The target was the rRNA 2'-O-methyltransferase fibrillarin.

Target sequence: MPPGSKVLYLGAASGTTVSHVSDIVGPEGLVYAVEFSHRPGRELINVAKKRTNIIPIIEDARHPHKYRMLIGMVDTIFADVAQPDQGRIVALNAQHFLKNGGHFVISIKASCIDSTAQPEAVFAAEVKKMQADKLKPQEQITLEPYERDHAVVVGVYRPLPKST

Starting binder sequence: QKKKRRRKKAKELSAEIIENIIEIFADIGKNGKFSKDDRKKYRKIRKLLEELYKLAKDSDDDAKEEYPSLLFLFAILEYLIERSQ

Backbone model:
Amino acid sequence: MPPGSKVLYLGAASGTTVSHVSDIVGPEGLVYAVEFSHRPGRELINVAKKRTNIIPIIEDARHPHKYRMLIGMVDTIFADVAQPDQGRIVALNAQHFLKNGGHFVISIKASCIDSTAQPEAVFAAEVKKMQADKLKPQEQITLEPYERDHAVVVGVYRPLPKST
Amino acid sequence: QKKKRRRKKAKELSAEIIENIIEIFADIGKNGKFSKDDRKKYRKIRKLLEELYKLAKDSDDDAKEEYPSLLFLFAILEYLIERSQ
């Protein structure tokens, strides 16, 4: 995610992490920040008023066709959506917006998905769901020693090649 | 007073963490290498995150908001560092 990168951020909430991503990519980069909830969405819009490289989109990330005219191709998709179907949501958005060879970064909190299962089992199940949705996870980063029930999955989007 | 001081400290820690993260991302993006100076910044970020974590465990509202966000970005930075070898 170098300076000048274009980022699609799913689950932007009130914009705390989005504001940091905006600072990382800098004024030549761009952050499309998708948030469905209207209350956090108003706070996100206020953040975007102060940072011209943030474009707030108050829409349901499950329906990327509804905002596809607002977004060009992006280099990276970030997802911090506390939903069991997060992998599918990322795959749908990647089909519309993520360039071939682009990266995805998915935040998983095991307790938000299944608080009764071991975190390692939850992470493994989520990775399988991502693979079923045509995502290629490359690395799982645990946040040890700070948060043991939280992982970040990083991967590359390479859609299945068409037949020769 | 004390609560006020802890909130100010959490925001100061957060600003310093993100500033160092930004500098490393920019340096790797420009030079393609994880430099000696970047390694010093990386170690500083780890130290500051430990301090911010302690404030978040003590229920500081600003630390509870910022710590998960900055930890997430630090994990991405670690990924980039490994790939820049």
């Amino acid at each position: 995610m170098p300076p000048g990168s274009k980022v699609l951020y799913l689950g932007a909430a009130s914009g705390t992490t989005v504001s940091h991503v905006s600072d990382i990519v800098g004024p030549e980069g761009l952050v499309y920040a998708v948030e469905f909830s209207h209350r956090p969405g108003r706070e996100l819009i206020n953040v975007a008023k102060k940072r011209t490289n943030i474009i707030p989109i108050i829409e349901d990330a499950r329906h990327p066709h509804k905002y596809r005219m607002l977004i060009g191709m992006v280099d990276t998709i970030f997802a911090d959506v506390a939903q069991p179907d997060q992998g599918r949501i990322v795959a749908l958005n990647a089909q519309h917006f993520l360039k071939n060879g682009g990266h995805f970064v998915i935040s998983i909190k095991a307790s938000c998905i299944d608080s009764t299962a071991q975190p390692e089992a939850v992470f493994a199940a989520e990775v399988k769901k991502m693979q079923a949705d045509k995502l290629k996870p490359q690395e799982q980063i645990t946040l040890e020693p700070y948060e043991r029930d939280h992982a970040v999955v990083v991967g590359v989007y390479r859609p299945l090649p068409k037949s020769t | 007073q004390k609560k006020k001081r802890r909130r100010k400290k959490a925001k100061e820690l957060s600003a310093e963490i993100i500033e160092n993260i930004i500098e490393i991302f920019a340096d790797i993006g420009k030079n393609g290498k994880f430099s000696k100076d970047d390694r010093k910044k990386y170690r500083k970020i780890r130290k500051l995150l430990e301090e911010l974590y302690k404030l978040a465990k003590d229920s500081d509202d600003d630390a509870k908001e910022e710590y998960p966000s900055l930890l997430f970005l630090f994990a991405i930075l670690e990924y980039l560092i490994e790939r820049s070898q």

All structures and binding effects described here were computed rather than measured.

## Design 1: L70A

Binder Leu70, in helix 3, packed against target His20. L70A was predicted to be a regression from the starting design, which remained the reference. The complex could no longer be placed with confidence. Alanine probably left too little side chain to cover the histidine ring.

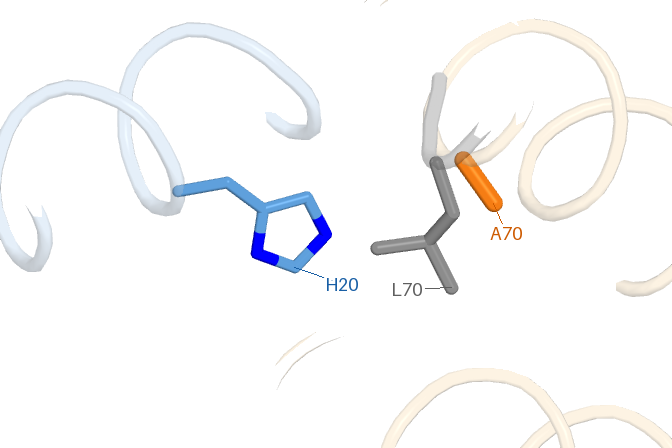
L70A beside target His20, with the old side chain gray, the new one orange and target residues blue. Dashes in these pictures mark polar contacts in a single prediction; a bond that most other predictions lack is treated as absent in the text.

## Design 2: L73M + E82R

In helix 3, Leu73 rested on target His20 and Ile24, while Glu82 lay near the like charge of target Glu139. The computed outcome against the reference was a wash, and neither edit was kept. Met73 traded Ile24 for target Val21, and Arg82 formed a salt bridge with Glu139. Either both edits mattered little or their effects cancelled.

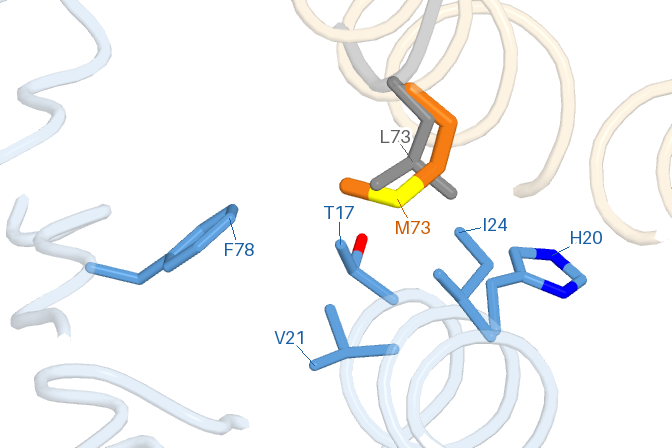
L73M with target Thr17, His20, Val21, Ile24 and Phe78.

## Design 3: R83K

Arg83, late in helix 3, hydrogen-bonded to target Gln138. The predicted verdict on R83K was neutral for binding, so arginine stayed. Lysine retained the positive charge but made no lasting target contact, suggesting that the hydrogen bond contributed little.

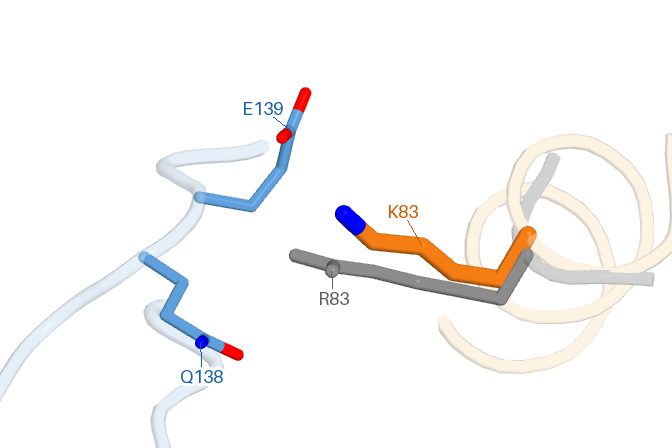
R83K near target Gln138 and Glu139.

## Design 4: G29S + L80Y

Gly29, in helix 1, grazed target Pro2, and Leu80, in helix 3, had no consistent target contact. In the model, the pair strongly favored complex formation, and this design became the reference. Ser29 brushed target Pro2 and Pro3, and Tyr80 just reached target Met1. Such light contacts hardly explained so large a gain. Replacing flexible glycine may have steadied the helix, but neither edit was tested alone.

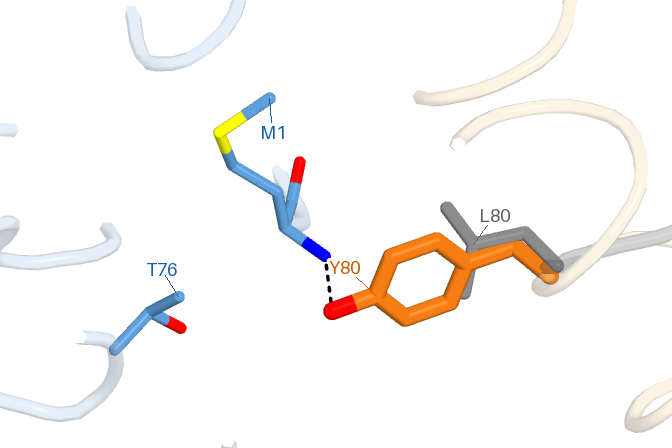
L80Y with target Met1 and Thr76.

## Design 5: I22T + E65D

Ile22, in helix 1, packed against target Asp23 and Ile24. Glu65, in helix 3, both touched and hydrogen-bonded to target Thr16. The design was predicted to fall behind the reference and was dropped. Thr22 held only Ile24, while Asp65 preserved both interactions with Thr16. Elsewhere, binder Ala26 gained target Pro3 and binder Leu71 lost target Glu147. Reduced nonpolar surface at 22 or shorter reach at 65 could have been responsible.

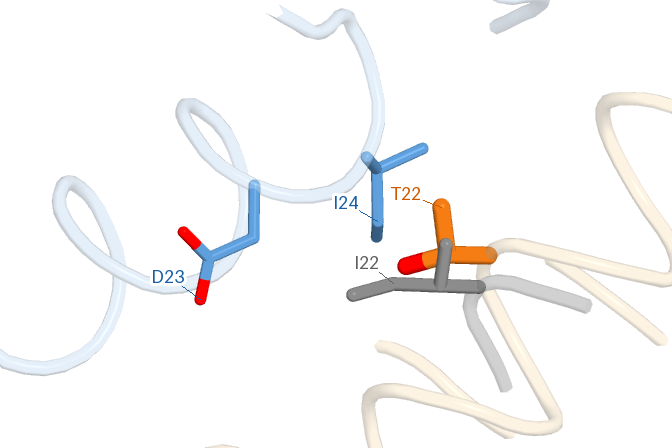
I22T with target Asp23 and Ile24.

## Design 6: I22T + Y67L

The same edit to Ile22 was paired with one to Tyr67, which lay against target Tyr146 from helix 3. The computed result was about even with the reference, which stood. Thr22 again kept only Ile24, and Leu67 had no regular target partner. Threonine thus seemed tolerable at 22 and the tyrosine contact dispensable. This cast suspicion on E65D in design 5, unless Y67L was masking a cost here.

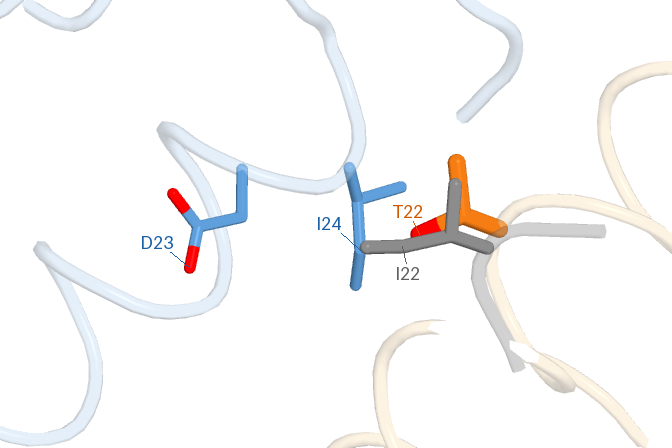
I22T beside target Asp23 and Ile24.

## Design 7: F25L + E66T

Phe25, in helix 1, covered target Met1 and Ile24, and Glu66, in helix 3, hydrogen-bonded to target His20. The pair was predicted to be strongly destabilizing for binding and was discarded. Thr66 kept the hydrogen bond, but Leu25 only skimmed its partners, and binder Leu73 lost a contact it had in the reference, with target Thr17. Losing the broad aromatic ring was a plausible cause, although threonine, a poor helix former, may have contributed.

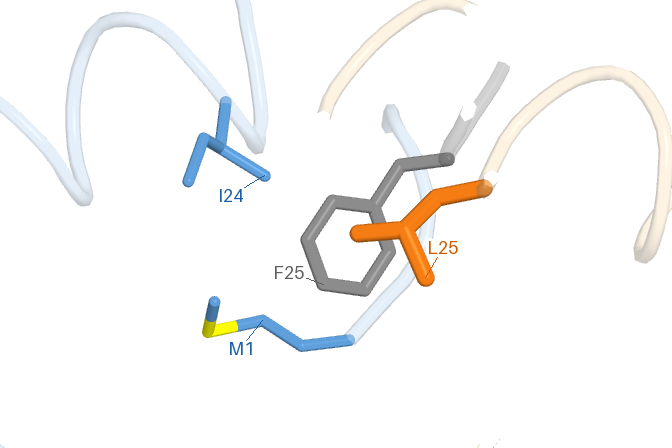
F25L with target Met1 and Ile24.

## Design 8: F72L + L73F

In helix 3, Phe72 contacted target Thr17, Phe78, Val105, Ser107 and Val152, while Leu73 met target Thr17, His20 and Ile24. Relative to the reference, the edits appeared in the model to strongly disfavor complex formation, and were not kept. Leu72 retained only Phe78 and Val152. Phe73 added target Met1, Val21 and Phe78, while binder Phe25 lost Met1. Either lost packing at 72 or crowding at 73 might have explained the result.

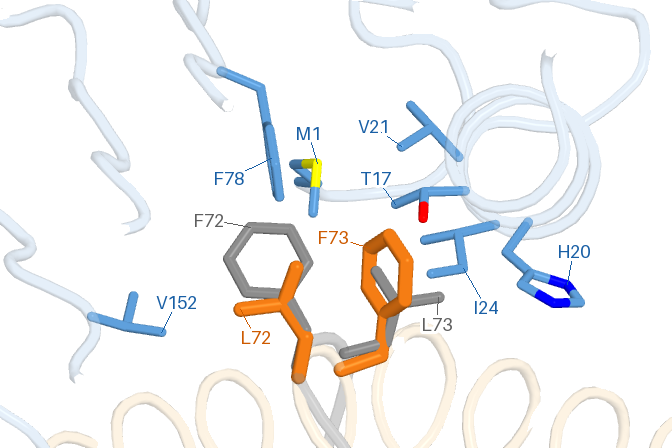
F72L + L73F with target Met1, Thr17, His20, Val21, Ile24, Phe78 and Val152.

## Design 9: L70Q + L73N

Binder Leu70 and Leu73 both packed against target His20, with Leu73 also reaching Thr17 and Ile24. The prediction was a large regression from the reference, so both leucines stayed. No reliable binding arrangement emerged. Burying polar amides without hydrogen-bond partners is costly, which probably made them poor substitutes on this surface.

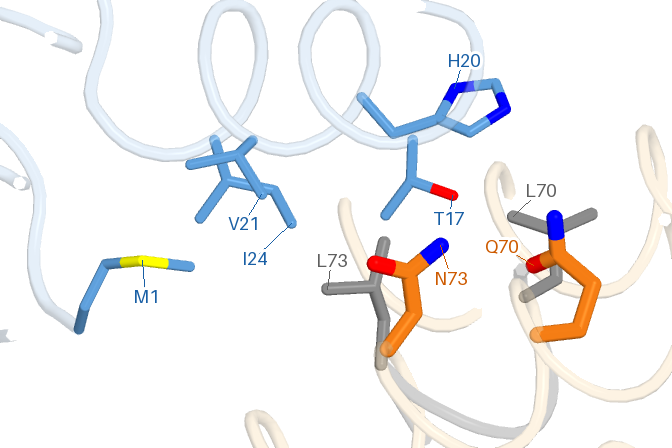
L70Q + L73N with target Met1, Thr17, His20, Val21 and Ile24.

## Design 10: L70T

Binder Leu70, the partner of target His20, was next edited alone. The computed outcome was a loss, leaving the reference in place. Thr70 had no stable target contact, and binder Ile18 and Leu73 lost target Ile24 and Thr17, respectively. Taken with the alanine and glutamine designs, this suggested that position 70 needed both length and nonpolar character.

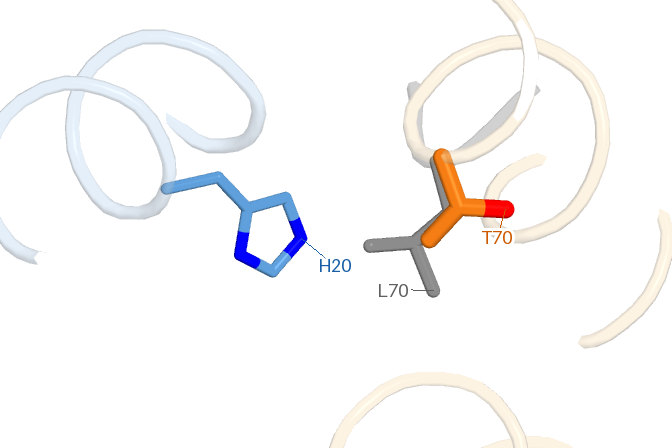
L70T beside target His20.

## Design 11: I22N

Binder Ile22 sat against target Asp23 and Ile24. I22N was predicted to be strongly destabilizing for binding and was set aside. Asn22 made only glancing contact, and binder Ile18 and Ile21 both lost target Ile24. New contacts, from binder Glu50 to target Tyr146 and binder Ala75 to target Val152, evidently did not compensate. Threonine shares isoleucine's branching and has a methyl group, whereas asparagine has neither, which may explain why it loosened the hydrophobic cluster.

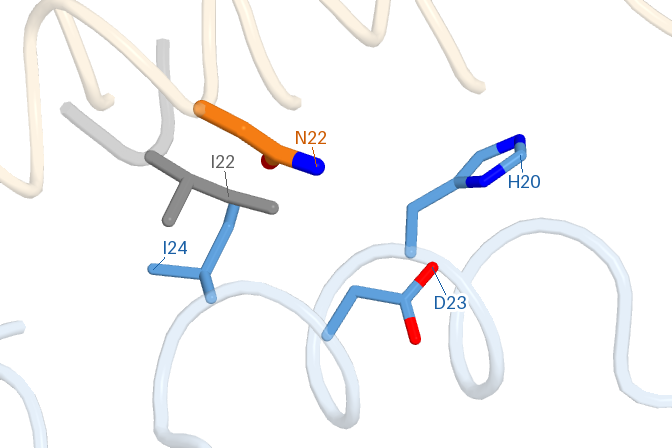
I22N with target His20, Asp23 and Ile24.

## Design 12: E50A + I76V

Glu50, in helix 2, lightly touched target Tyr146, and Ile76, in helix 3, packed against target Phe78 and Val105. The pair was computed to favor complex formation and became the new reference. Ala50 had no persistent target contact, while Val76 kept both partners. The contacts offered no clear explanation. A smaller side chain may have fitted the target's sheet better, or alanine may have stabilized helix 2.

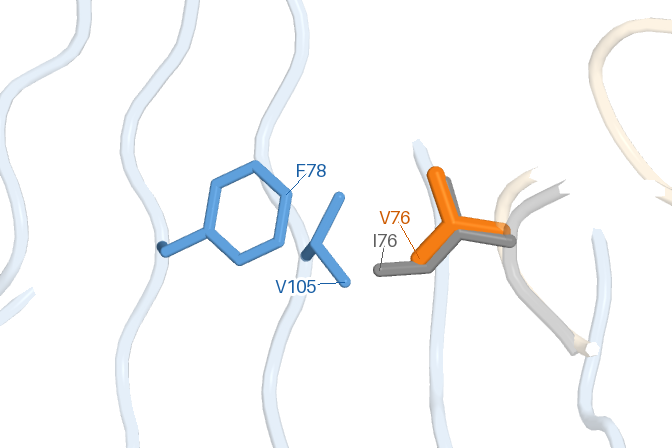
I76V with target Phe78 and Val105.

## Design 13: F25Y

Binder Phe25 lay over target Met1 and Ile24. F25Y brought essentially no predicted change from the reference and was not adopted. Tyr25 held the same partners, although binder Ile18 and Leu73 lost target Ile24. The ring seemed to be the useful feature, with no net benefit from the hydroxyl.

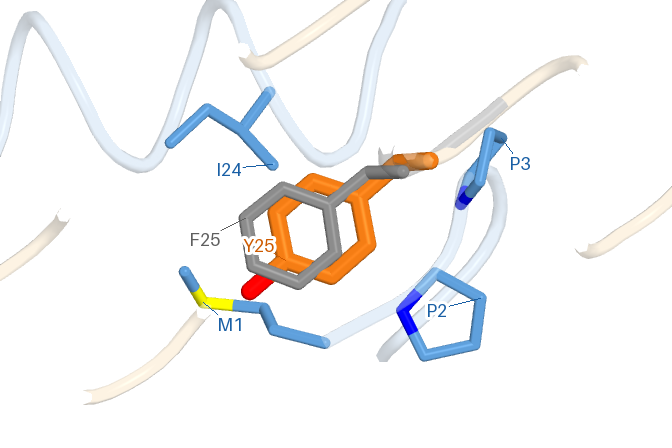
F25Y with target Met1, Pro2, Pro3 and Ile24.

## Design 14: S69E + Y80F

In helix 3, Ser69 nestled against target Thr17 and hydrogen-bonded to it, while Tyr80 by now rested on target Pro2. The modelled outcome was a large loss, and the reference stood. Glu69 shifted to target Thr16, and Phe80 to target Met1. Binder Glu65 lost its hold on Thr16, and binder Leu70 lost target His20. A long, charged side chain probably fitted poorly where serine had been, though removing the tyrosine hydroxyl could also have mattered.

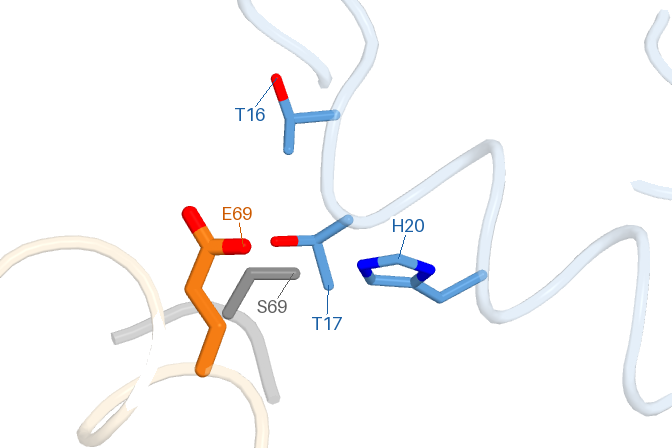
S69E with target Thr16, Thr17 and His20.

## Design 15: F72L

Binder Phe72, which spanned target Thr17, Phe78, Val105, Ser107 and Val152, was now edited alone. F72L was predicted to be stabilizing for binding and became the reference. Leu72 touched only Phe78 and Val152, while binder Tyr80 exchanged its Pro2 contact for a hydrogen bond to the backbone of target Met1. The smaller residue may have let the helix settle more comfortably, despite having fewer partners. This pointed to L73F as the liability in design 8, although that design lacked E50A + I76V.

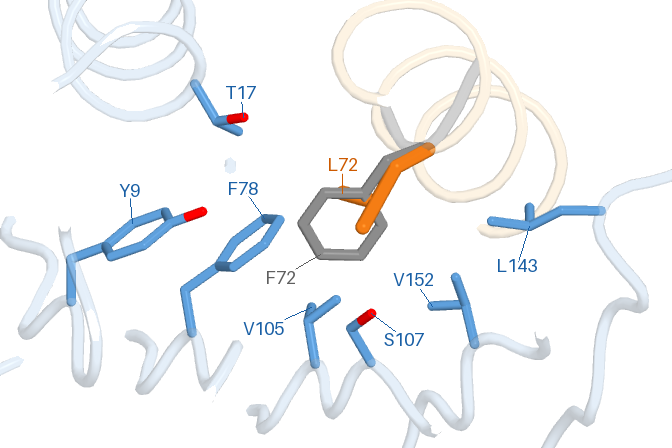
F72L with target Tyr9, Thr17, Phe78, Val105, Ser107, Leu143 and Val152.

## Design 16: E65W + R83K

Binder Glu65 touched and hydrogen-bonded to target Thr16, and binder Arg83 now leaned on target Gln138. In the model, the pair strongly disfavored complex formation and was dropped. Trp65 found no steady partner, Lys83 only grazed Gln138, and binder Pro68 lost target Tyr146. Since R83K had been neutral on the starting design, replacing the hydrogen-bonding glutamate with a bulky ring was the likelier cause.

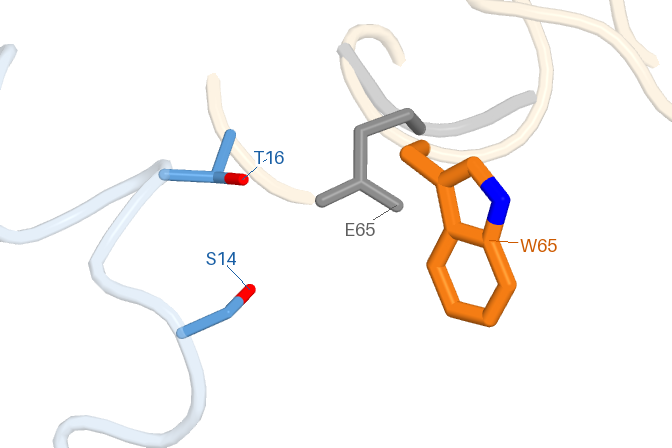
E65W near target Ser14 and Thr16.

## What the target wanted

Design 15 was the best overall, carrying G29S + E50A + F72L + I76V + L80Y. It had a confidently modelled interface and was predicted to bind far better than the start.

Final binder sequence: QKKKRRRKKAKELSAEIIENIIEIFADISKNGKFSKDDRKKYRKIRKLLAELYKLAKDSDDDAKEEYPSLLLLFAVLEYYIERSQ

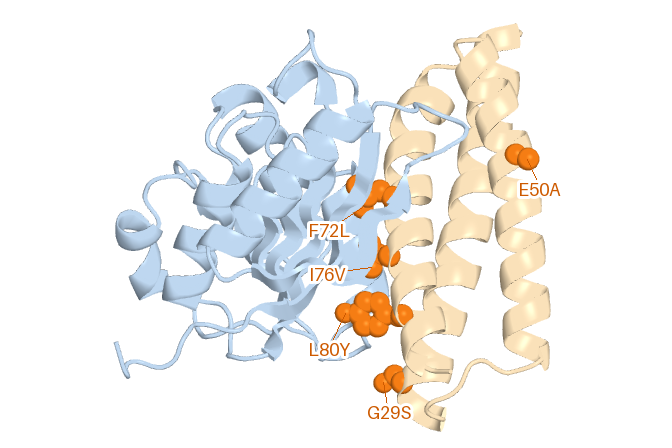
The final complex, with the target pale blue, the binder pale orange and side chains that differ from the start as orange spheres.

The predictions favored nonpolar cover over target His20 and Ile24: leucine at binder positions 70 and 73, isoleucine at 22 and an aromatic ring at 25. Methionine at 73 and threonine at 22 appeared tolerable. Beside this patch, they favored binder Glu65 and Ser69, hydrogen-bonded to target Thr16 and Thr17.

Against the target's sheet, around Phe78, Val105 and Val152, they favored modest aliphatic side chains, binder Leu72 and Val76. Val76 arrived only together with Ala50, as did Tyr80 with Ser29 near the target's N-terminus. Binder Tyr79 contacted target His103 and Gln138 but was never varied, while positions 67, 82 and 83 seemed permissive.

The predictions argued against small or polar residues at 70 and asparagine at 22. Less certainly, because the edits came in pairs, they argued against leucine at 25, aspartate or tryptophan at 65, glutamate at 69, and phenylalanine or asparagine at 73.